Biochemist: The target is the transcriptional regulator MraZ, from the Terrabacteria group: MFLGEYQHVLDAKGRLSLPVKYRAEMTGKLVVAKGLGECLYVYSAEEYRAFIRRLMEQDDFDPRFRQVRRFFTSGAIETELDSAGRISLPANLREHAHLEKEVAVIGNGNRIELWDAARWAAYNGETAERIEDVARELAELGIL

The starting nanobody, numbered sequentially along its chain, is: EVQLVESGGGLVQAGGSLRLSCVASGITVSNSFLAWYRQPPGNERDWVATIFLVYIDYADSVKGRFTVSRDNAKNTLYLQMNSLEPEDTATYYCWDYNNDIWGQGTLVTVSS

Modelled complex:
């Protein structure tokens, strides 16, 4: 379970320290993938297996599901934390999420999200203005 | 250009083993979404196994008998097939999900 917000700095080699609080659940292999909203998703191996299984349960021949699967799988990489608790982010993923220097590290329950810090601030401000409307819609659908 | 080339098929007696290879070019096997399919004579292609990063899954009909693996240095996907049955007779294909590229296939015939 990943909770909270942190701000960390991407180094010149494209490495990013994870918050110490998150490292206990990121032992062994982890996966970095593209996320919605021009961010990156970081999963533990267990959570990524579960995520891919859910994606594969959808109709493989529906073009919409195929596009979504391709979005989340294309360019994804398997990696590990180094001895200093850093992940190495390849250039194509950094370009997708516009990561240059300051990175917002966001806990989102079953995954970590990496956002450009300025983009996160803008996204988070916009969502805060809309959150009651979004929650009401989800409650009407029986999801909340 | 992405290409997948299967090999290692042939005639084998029931109970035997074969290892199929799928040599890839234009992609890196270690981070590609790859699968094995098979097409029995006169039938549709059936899913056999999938491998993508930490994710590996098998069709129920082959669990415990077949193992998918990769050799990243050779950029090759493998299918180790053990305890073969006549029902495993098929043309075996590897498939790159994201590029929607199939190999040309390799025939496996299992005699009783």
């Amino acid at each position: 379970m990943f909770l909270g917000e942190y701000q960390h700095v991407l180094d010149a080699k494209g490495r990013l320290s994870l918050p110490v609080k998150y490292r206990a659940e990121m032992t062994g292999k982890l996966v970095v993938a593209k996320g919605l909203g021009e961010c990156l998703y970081v999963y533990s191996a267990e959570e990524y297996r579960a995520f891919i299984r859910r994606l594969m349960e959808q109709d493989d021949f529906d073009p919409r599901f195929r596009q979504v699967r391709r979005f989340f799988t294309s360019g994804a990489i398997e990696t590990e934390l180094d001895s200093a608790g850093r992940i190495s982010l390849p250039a194509n993923l950094r370009e997708h999420a516009h990561l240059e220097k300051e990175v917002a590290v966001i806990g989102n329950g079953n995954r970590i999200e990496l956002w450009d810090a300025a983009r996160w601030a803008a996204y988070n401000g916009e969502t805060a203005e809309r959150i009651e409307d979004v929650a009401r819609e989800l409650a009407e659908l029986g999801i909340l | 250009e992405v290409q997948l080339v299967e090999s290692g098929g042939g005639l084998v007696q029931a109970g035997g083993s074969l290892r199929l290879s799928c040599v890839a070019s234009g992609i890196t096997v270690s981070n590609s979404f790859l699968a094995w399919y098979r097409q029995p004579p006169g039938n549709e292609r059936d899913w056999v196994a999938t491998i993508f990063l930490v994710y590996i899954d098998y069709a129920d009909s082959v669990k415990g008998r077949f193992t998918v693996s990769r050799d990243n240095a050779k950029n090759t996907l493998y299918l180790q097939m053990n305890s073969l049955e006549p029902e495993d007779t098929a043309t075996y294909y590897c498939w790159d999900y994201n590029n929607d590229i199939w190999g040309q296939g390799t025939l496996v015939t299992v005699s009783s």

Structural biologist: Every structure and effect here comes from comparing computer predictions, not from measurement.

Biochemist: The first step changes binder T to N at position 28, I to E at 56 and N to G at 98. Only N98 has steady contacts, hydrogen bonding from CDR3 to target T73 and, through backbone, R70. What is this likely to do to binding?

Structural biologist: Likely diminish it, and the complex can't be modelled reliably. Glycine removes a side chain and loosens the loop, a plausible cause, though the changes aren't separated. The starting design remains the current lead.

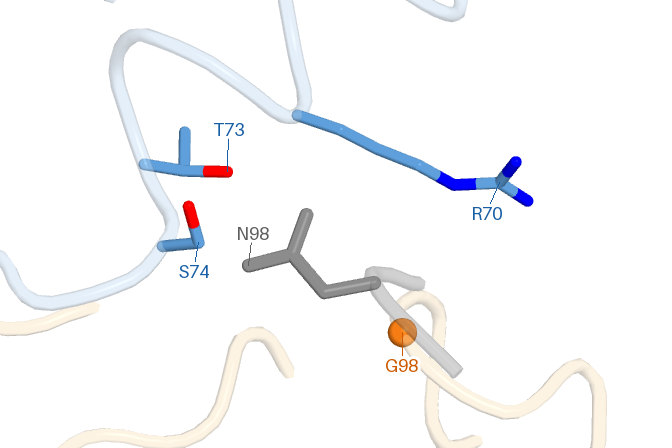
N to G at binder position 98 beside target R70, T73 and S74, with old side chains gray, new ones orange and target residues blue. Only one of the repeated predictions is pictured each time, with dashes for its possible hydrogen bonds; the description keeps to bonds found in a majority of the models.

Biochemist: Next come S to A at position 32, L to F at 53 and N to H at 98. S32 has no steady contact, while L53 in CDR2 rests against target V31, Y48, A76, I77 and E78. Is complex formation favoured or disfavoured?

Structural biologist: Favoured in the prediction, so this becomes the current lead. A32 stays clear, and F53 covers the same patch except target Y48. H98 keeps both hydrogen bonds and also leans on target T73. Binder V54 gains a backbone hydrogen bond to target E78, and binder D100 a salt bridge to target R70. The rings may fill the surface better, but the credit is shared.

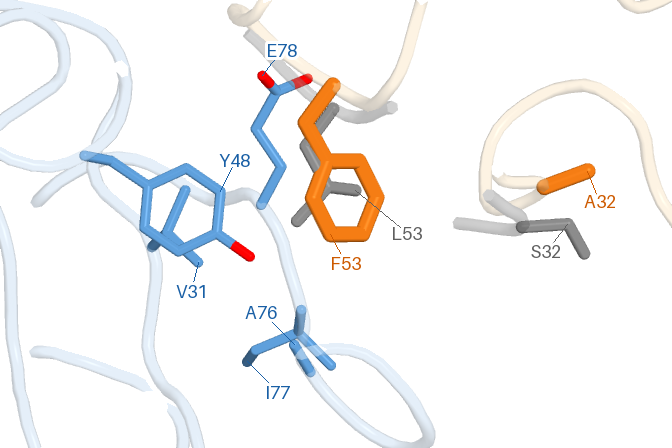
L to F at position 53 and S to A at 32, with target V31, Y48, A76, I77 and E78.

Biochemist: Binder Y55 lies against target R49, I52, R53 and M56. Is the interaction likely to be reinforced by Y to H at position 55?

Structural biologist: No, likely badly undermined, with no dependable placement of the binder. The smaller, more polar ring probably covers those long helical side chains less well. Y55 stays.

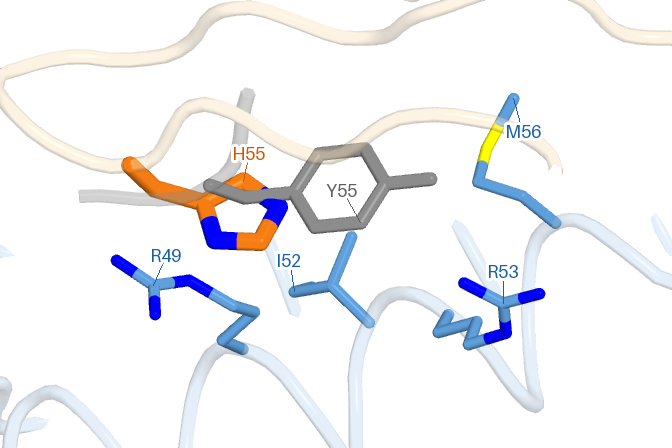
Y to H at position 55, with target R49, I52, R53 and M56.

Biochemist: Does Y to R at position 97 make it bind better? That CDR3 tyrosine touches target M56 and R69, with a backbone hydrogen bond to R70.

Structural biologist: No, it is predicted to bind worse. R97 still touches target M56 and forms a salt bridge with target D60, to which binder Y37 now hydrogen bonds. But its links to target R69 and R70 go, along with binder D100's salt bridge. The new pairing apparently doesn't repay those losses, so Y97 stays.

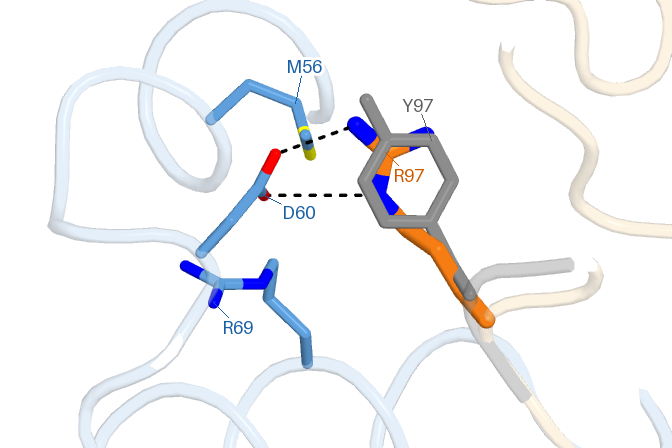
Y to R at position 97, with target M56, D60 and R69.

Biochemist: Take F to Y at position 33 and F to H at 53. F33 in CDR1 contacts target M56, R69 and T73, and F53 contacts target V31, A76, I77 and E78. Claim: this variant and the current lead bind about equally. True or false?

Structural biologist: False; predicted binding is far worse, and no trustworthy arrangement emerges. Both changes put polar atoms into largely nonpolar contacts, so either could be responsible. Neither is kept.

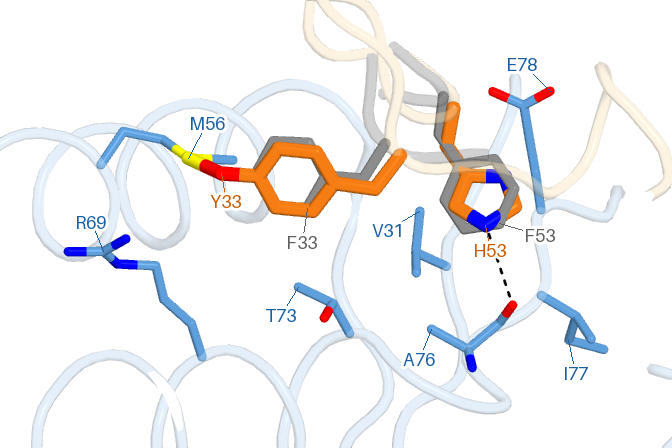
F to H at position 53 and F to Y at 33, with target V31, M56, R69, T73 and A76 to E78.

Biochemist: Binder F52 in CDR2 sits against target Y48 and T73. What would you expect from F to Y at position 52?

Structural biologist: Probably much weaker binding, with the binder's placement left uncertain. Only a hydroxyl is added, which suggests there is little room beyond the ring's tip. It is dropped.

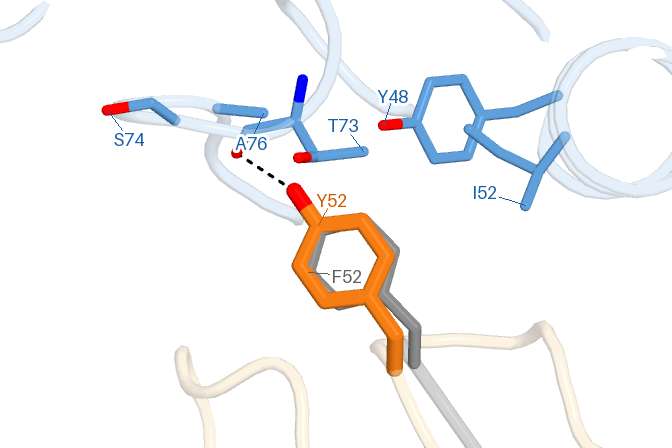
F to Y at position 52, with target Y48, I52, T73, S74 and A76.

Biochemist: Back at those phenylalanines over target M56 and V31, what are F to A at position 33 and F to Y at 53 likely to do?

Structural biologist: Likely diminish binding sharply; no credible complex is predicted. Alanine gives up a whole ring, and tyrosine may crowd its patch, but I can't divide the blame. Both phenylalanines stay.

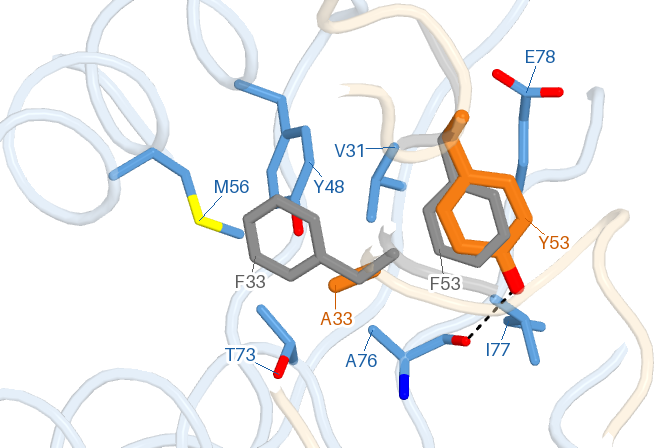
F to Y at position 53 and F to A at 33, with target V31, Y48, M56, T73 and A76 to E78.

Biochemist: Is complex formation favoured or disfavoured by F to L at position 52, where the ring meets target Y48 and T73?

Structural biologist: Favoured, by prediction, and it becomes the current lead. L52 keeps both contacts and adds target I52, while binder F53 now reaches target Y48. A smaller side chain seems to let this region settle closer, consistent with tyrosine's poor showing.

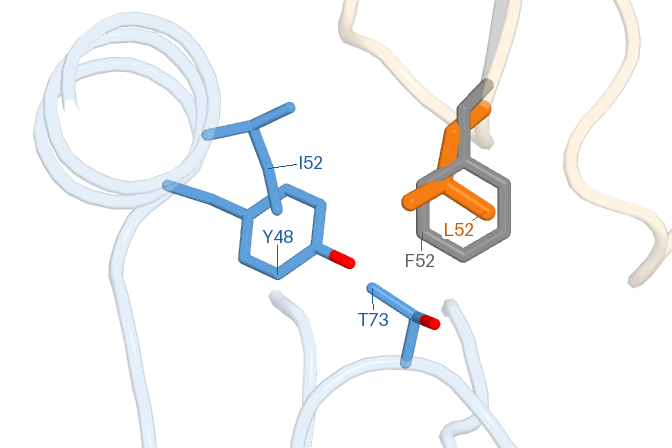
F to L at position 52, with target Y48, I52 and T73.

Biochemist: Now Y to L at position 55 and Y to M at 97. Y55 covers target R49, I52, R53 and M56; Y97 touches target M56 and bonds through backbone to R70. Is the interaction likely to be reinforced?

Structural biologist: No, likely severely undermined, without a convincing bound arrangement. Greasy side chains may be no substitute for flat rings here, though either loss might be enough. Both tyrosines stay.

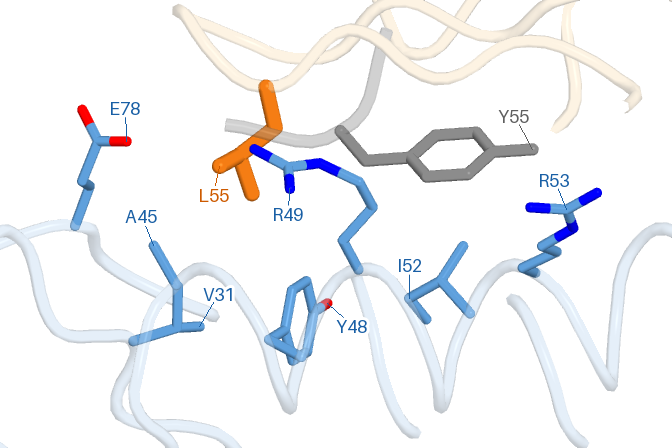
Y to L at position 55, with target V31, A45, Y48, R49, I52, R53 and E78.

Biochemist: Binder T50 in CDR2 only grazes target M56. Does T to M at position 50 improve binding?

Structural biologist: No, it is predicted to bind far worse, and the model can't place it with confidence. That slight contact doesn't explain the drop; perhaps methionine crowds neighbouring binder side chains. T50 stays.

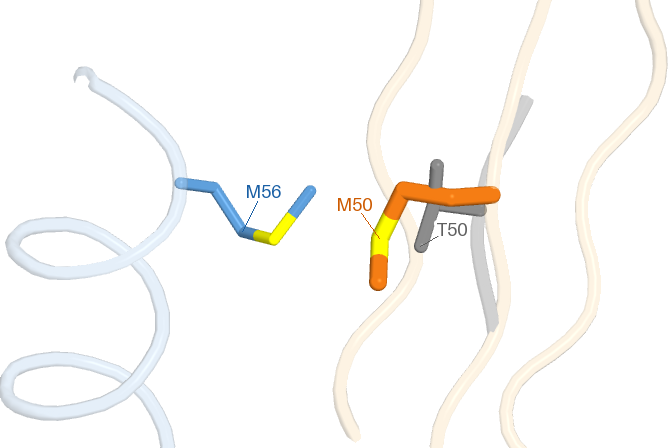
T to M at position 50, with target M56.

Biochemist: Consider F to I at position 53 and H to Y at 98. F53 spans target V31, Y48 and A76 to E78, and H98 hydrogen bonds to target R70 and T73. Claim: binding is about equal to the current lead's.

Structural biologist: False; the variant is expected to bind far worse, with no reliable structure for the complex. Isoleucine may cover too little, or tyrosine may be too long to bond with target T73. Both are discarded.

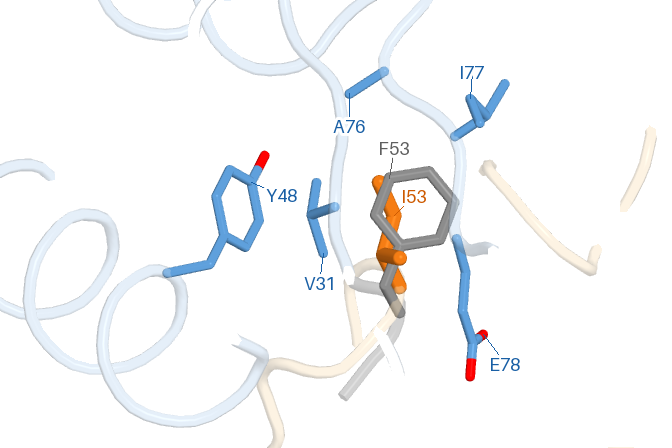
F to I at position 53, with target V31, Y48, A76, I77 and E78.

Biochemist: What do you expect from L to H at position 52 with I to E at 56? L52 touches target Y48, I52 and T73, while binder I56 has no steady partner.

Structural biologist: Probably stronger binding, making this the current lead. H52 keeps all three contacts and adds a hydrogen bond to target Y48. Binder F33 gains target I52 and R69, and binder Y97 also reaches R69. A compact ring that can hydrogen bond seems to suit this spot, although E56, despite making no steady contact, could contribute.

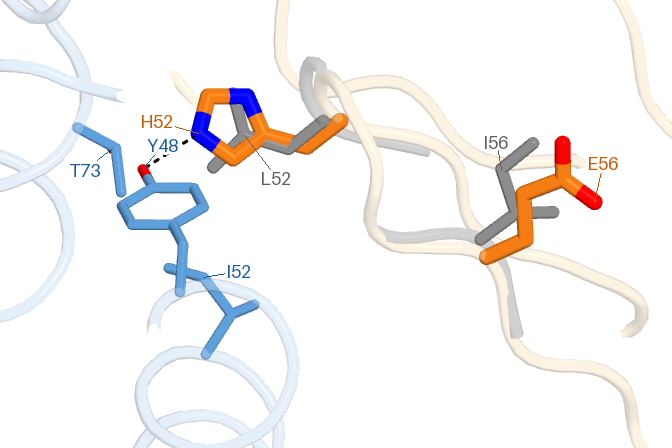
L to H at position 52 and I to E at 56, with target Y48, I52 and T73.

Biochemist: What are H to F at position 52 and F to I at 53 likely to do? Both existing rings meet target Y48, H52 with that hydrogen bond.

Structural biologist: Likely diminish binding greatly. F52 loses the hydrogen bond and target I52, and binder I53 misses target A76 and I77. Binder V54 picks up contacts, but binder F33 loses target I52 and R69. Thinner coverage probably explains it, and the current lead stands.

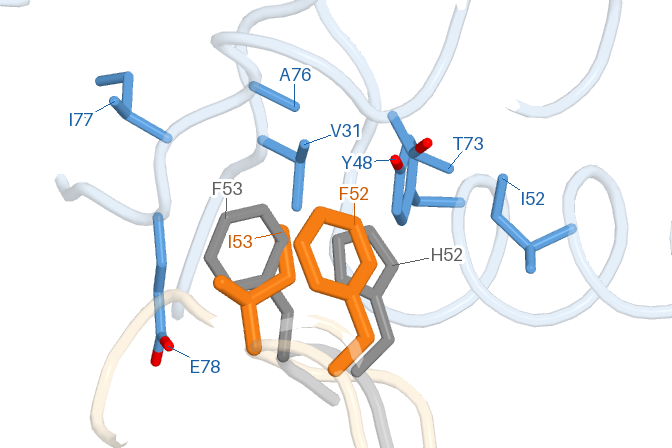
F to I at position 53 and H to F at 52, with target V31, Y48, I52, T73 and A76 to E78.

Biochemist: Is complex formation favoured by F to V at position 53 with Y to H at 55? Those rings cover the target patches around V31 and R49, respectively.

Structural biologist: Strongly disfavoured in the prediction. V53 loses target A76 and E78, and H55 keeps only target I52. Binder V54 and F33 shift as in the previous step. Both replacements look too small, and H55 has already fared badly alone. Neither carries forward.

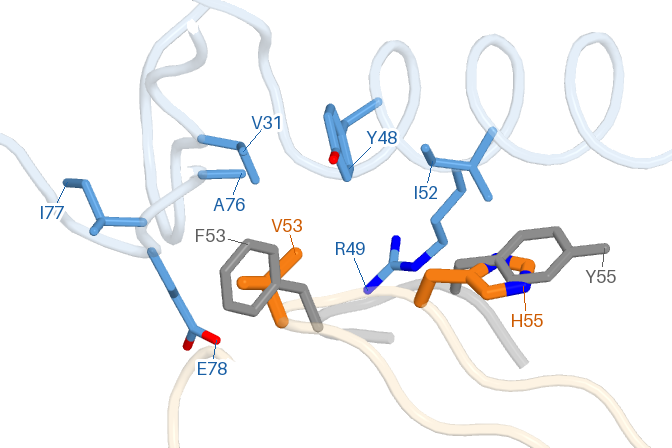
F to V at position 53 and Y to H at 55, with target V31, Y48, R49, I52 and A76 to E78.

Biochemist: Binder F33 now touches target I52, M56, R69 and T73, and H52 bonds to target Y48. Are F to V at position 33 and H to D at 52 likely to reinforce the interaction?

Structural biologist: No, they likely undermine it heavily, leaving no dependable model of the complex. Valine has less reach, and aspartate may bury a charge beside target I52. Either could matter, and both are dropped.

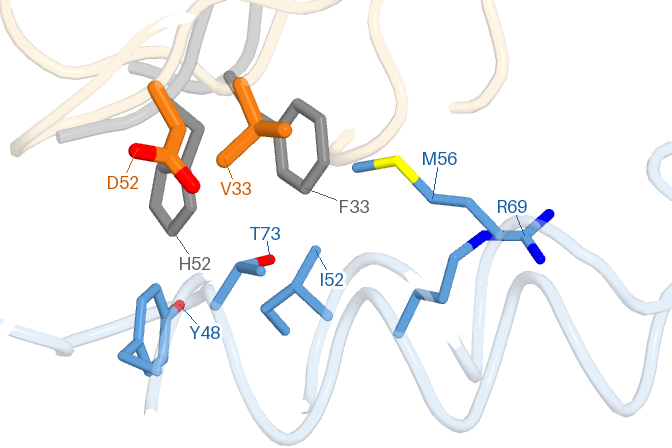
F to V at position 33 and H to D at 52, with target Y48, I52, M56, R69 and T73.

Biochemist: Does it bind better with F to H at position 53 and D to S at 57? F53 spans target V31, Y48 and A76 to E78; D57 has no steady contact.

Structural biologist: No, predicted binding is far worse. S57 stays clear, and H53 hydrogen bonds to the backbone of target A76 but loses Y48. Binder F33 and Y55 also shed contacts, though V54 and Y97 gain some. This patch may value nonpolar area over a hydrogen bond, but position 57 could play a part. The current lead holds.

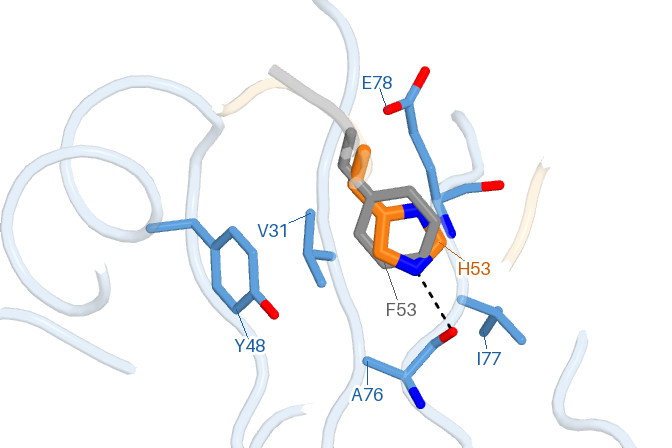
F to H at position 53, with target V31, Y48, A76, I77 and E78.

Biochemist: Binder S30 in CDR1 has no steady contact. Claim: S to R at position 30 leaves binding about equal.

Structural biologist: True, about equal by prediction. R30 finds no steady partner either, presumably facing solvent. A hydrogen bond appears between binder Y37 and target D60 without evident benefit, and S30 stays.

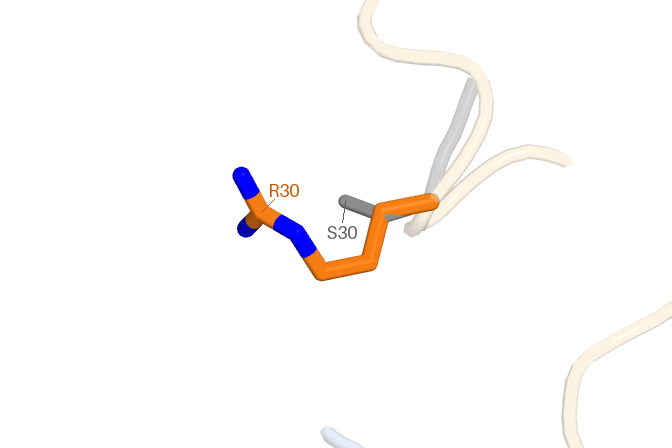
S to R at position 30, with no target residue near enough to draw.

Biochemist: What would you expect from F to S at position 53 with Y to K at 97? F53 covers the patch around target V31, and Y97 contacts target M56, R69 and R70.

Structural biologist: Probably far weaker binding, with no believable placement. Serine gives up most of the contact surface, and lysine puts positive charge near two target arginines. Their effects can't be separated, and neither is kept.

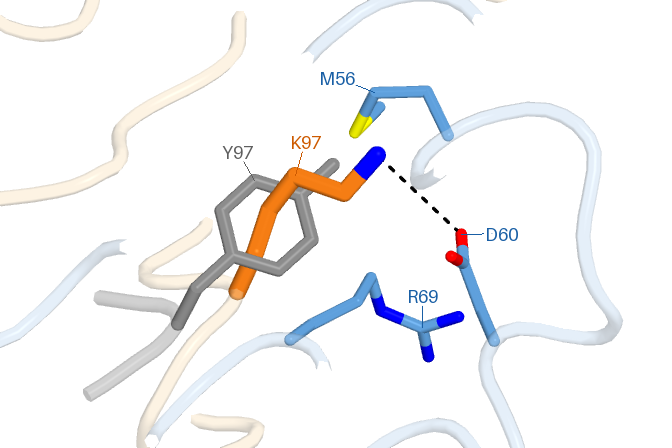
Y to K at position 97, with target M56, D60 and R69.

Biochemist: Which design comes out best overall?

Structural biologist: The one carrying A32, H52, F53, E56 and H98. It is predicted to bind far better than the start, with moderate confidence in its interface: EVQLVESGGGLVQAGGSLRLSCVASGITVSNAFLAWYRQPPGNERDWVATIHFVYEDYADSVKGRFTVSRDNAKNTLYLQMNSLEPEDTATYYCWDYHNDIWGQGTLVTVSS

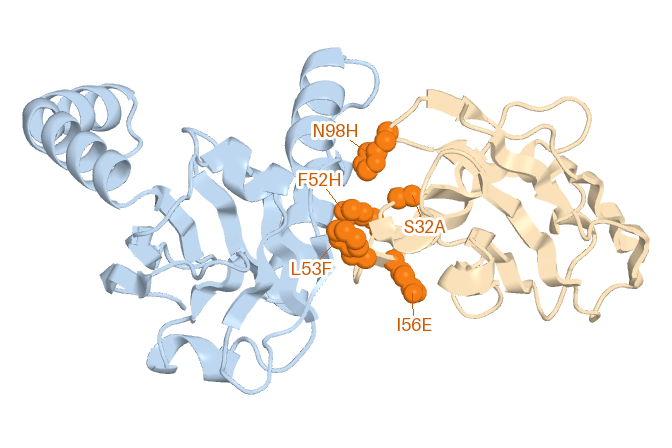
The whole final complex, with the target pale blue, the binder pale orange and side chains that differ from the start as orange spheres.

Biochemist: So what does this target want from a binder?

Structural biologist: The predictions favour well-fitted rings across its helices and adjoining strands. In CDR2, position 52 suits something compact against target Y48, I52 and T73: leucine improves on phenylalanine, and the best design has a hydrogen-bonding histidine. They favour phenylalanine at 53 for the patch around target V31, and tyrosine at 55 along target R49, I52, R53 and M56. Between them, binder V54 makes backbone hydrogen bonds to target R49 and E78.

In CDR1 and CDR3, they favour F33 and Y97 against target M56 and R69, H98 bonding to target T73, and D100 pairing with target R70.

They disfavour tyrosine at binder position 52, methionine at 50, histidine at 55 and arginine at 97, each seen alone. Replacing F33 or F53 also fares badly every time, though always alongside another change. An added salt bridge or hydrogen bond is no guarantee of better predicted binding when existing contacts are lost.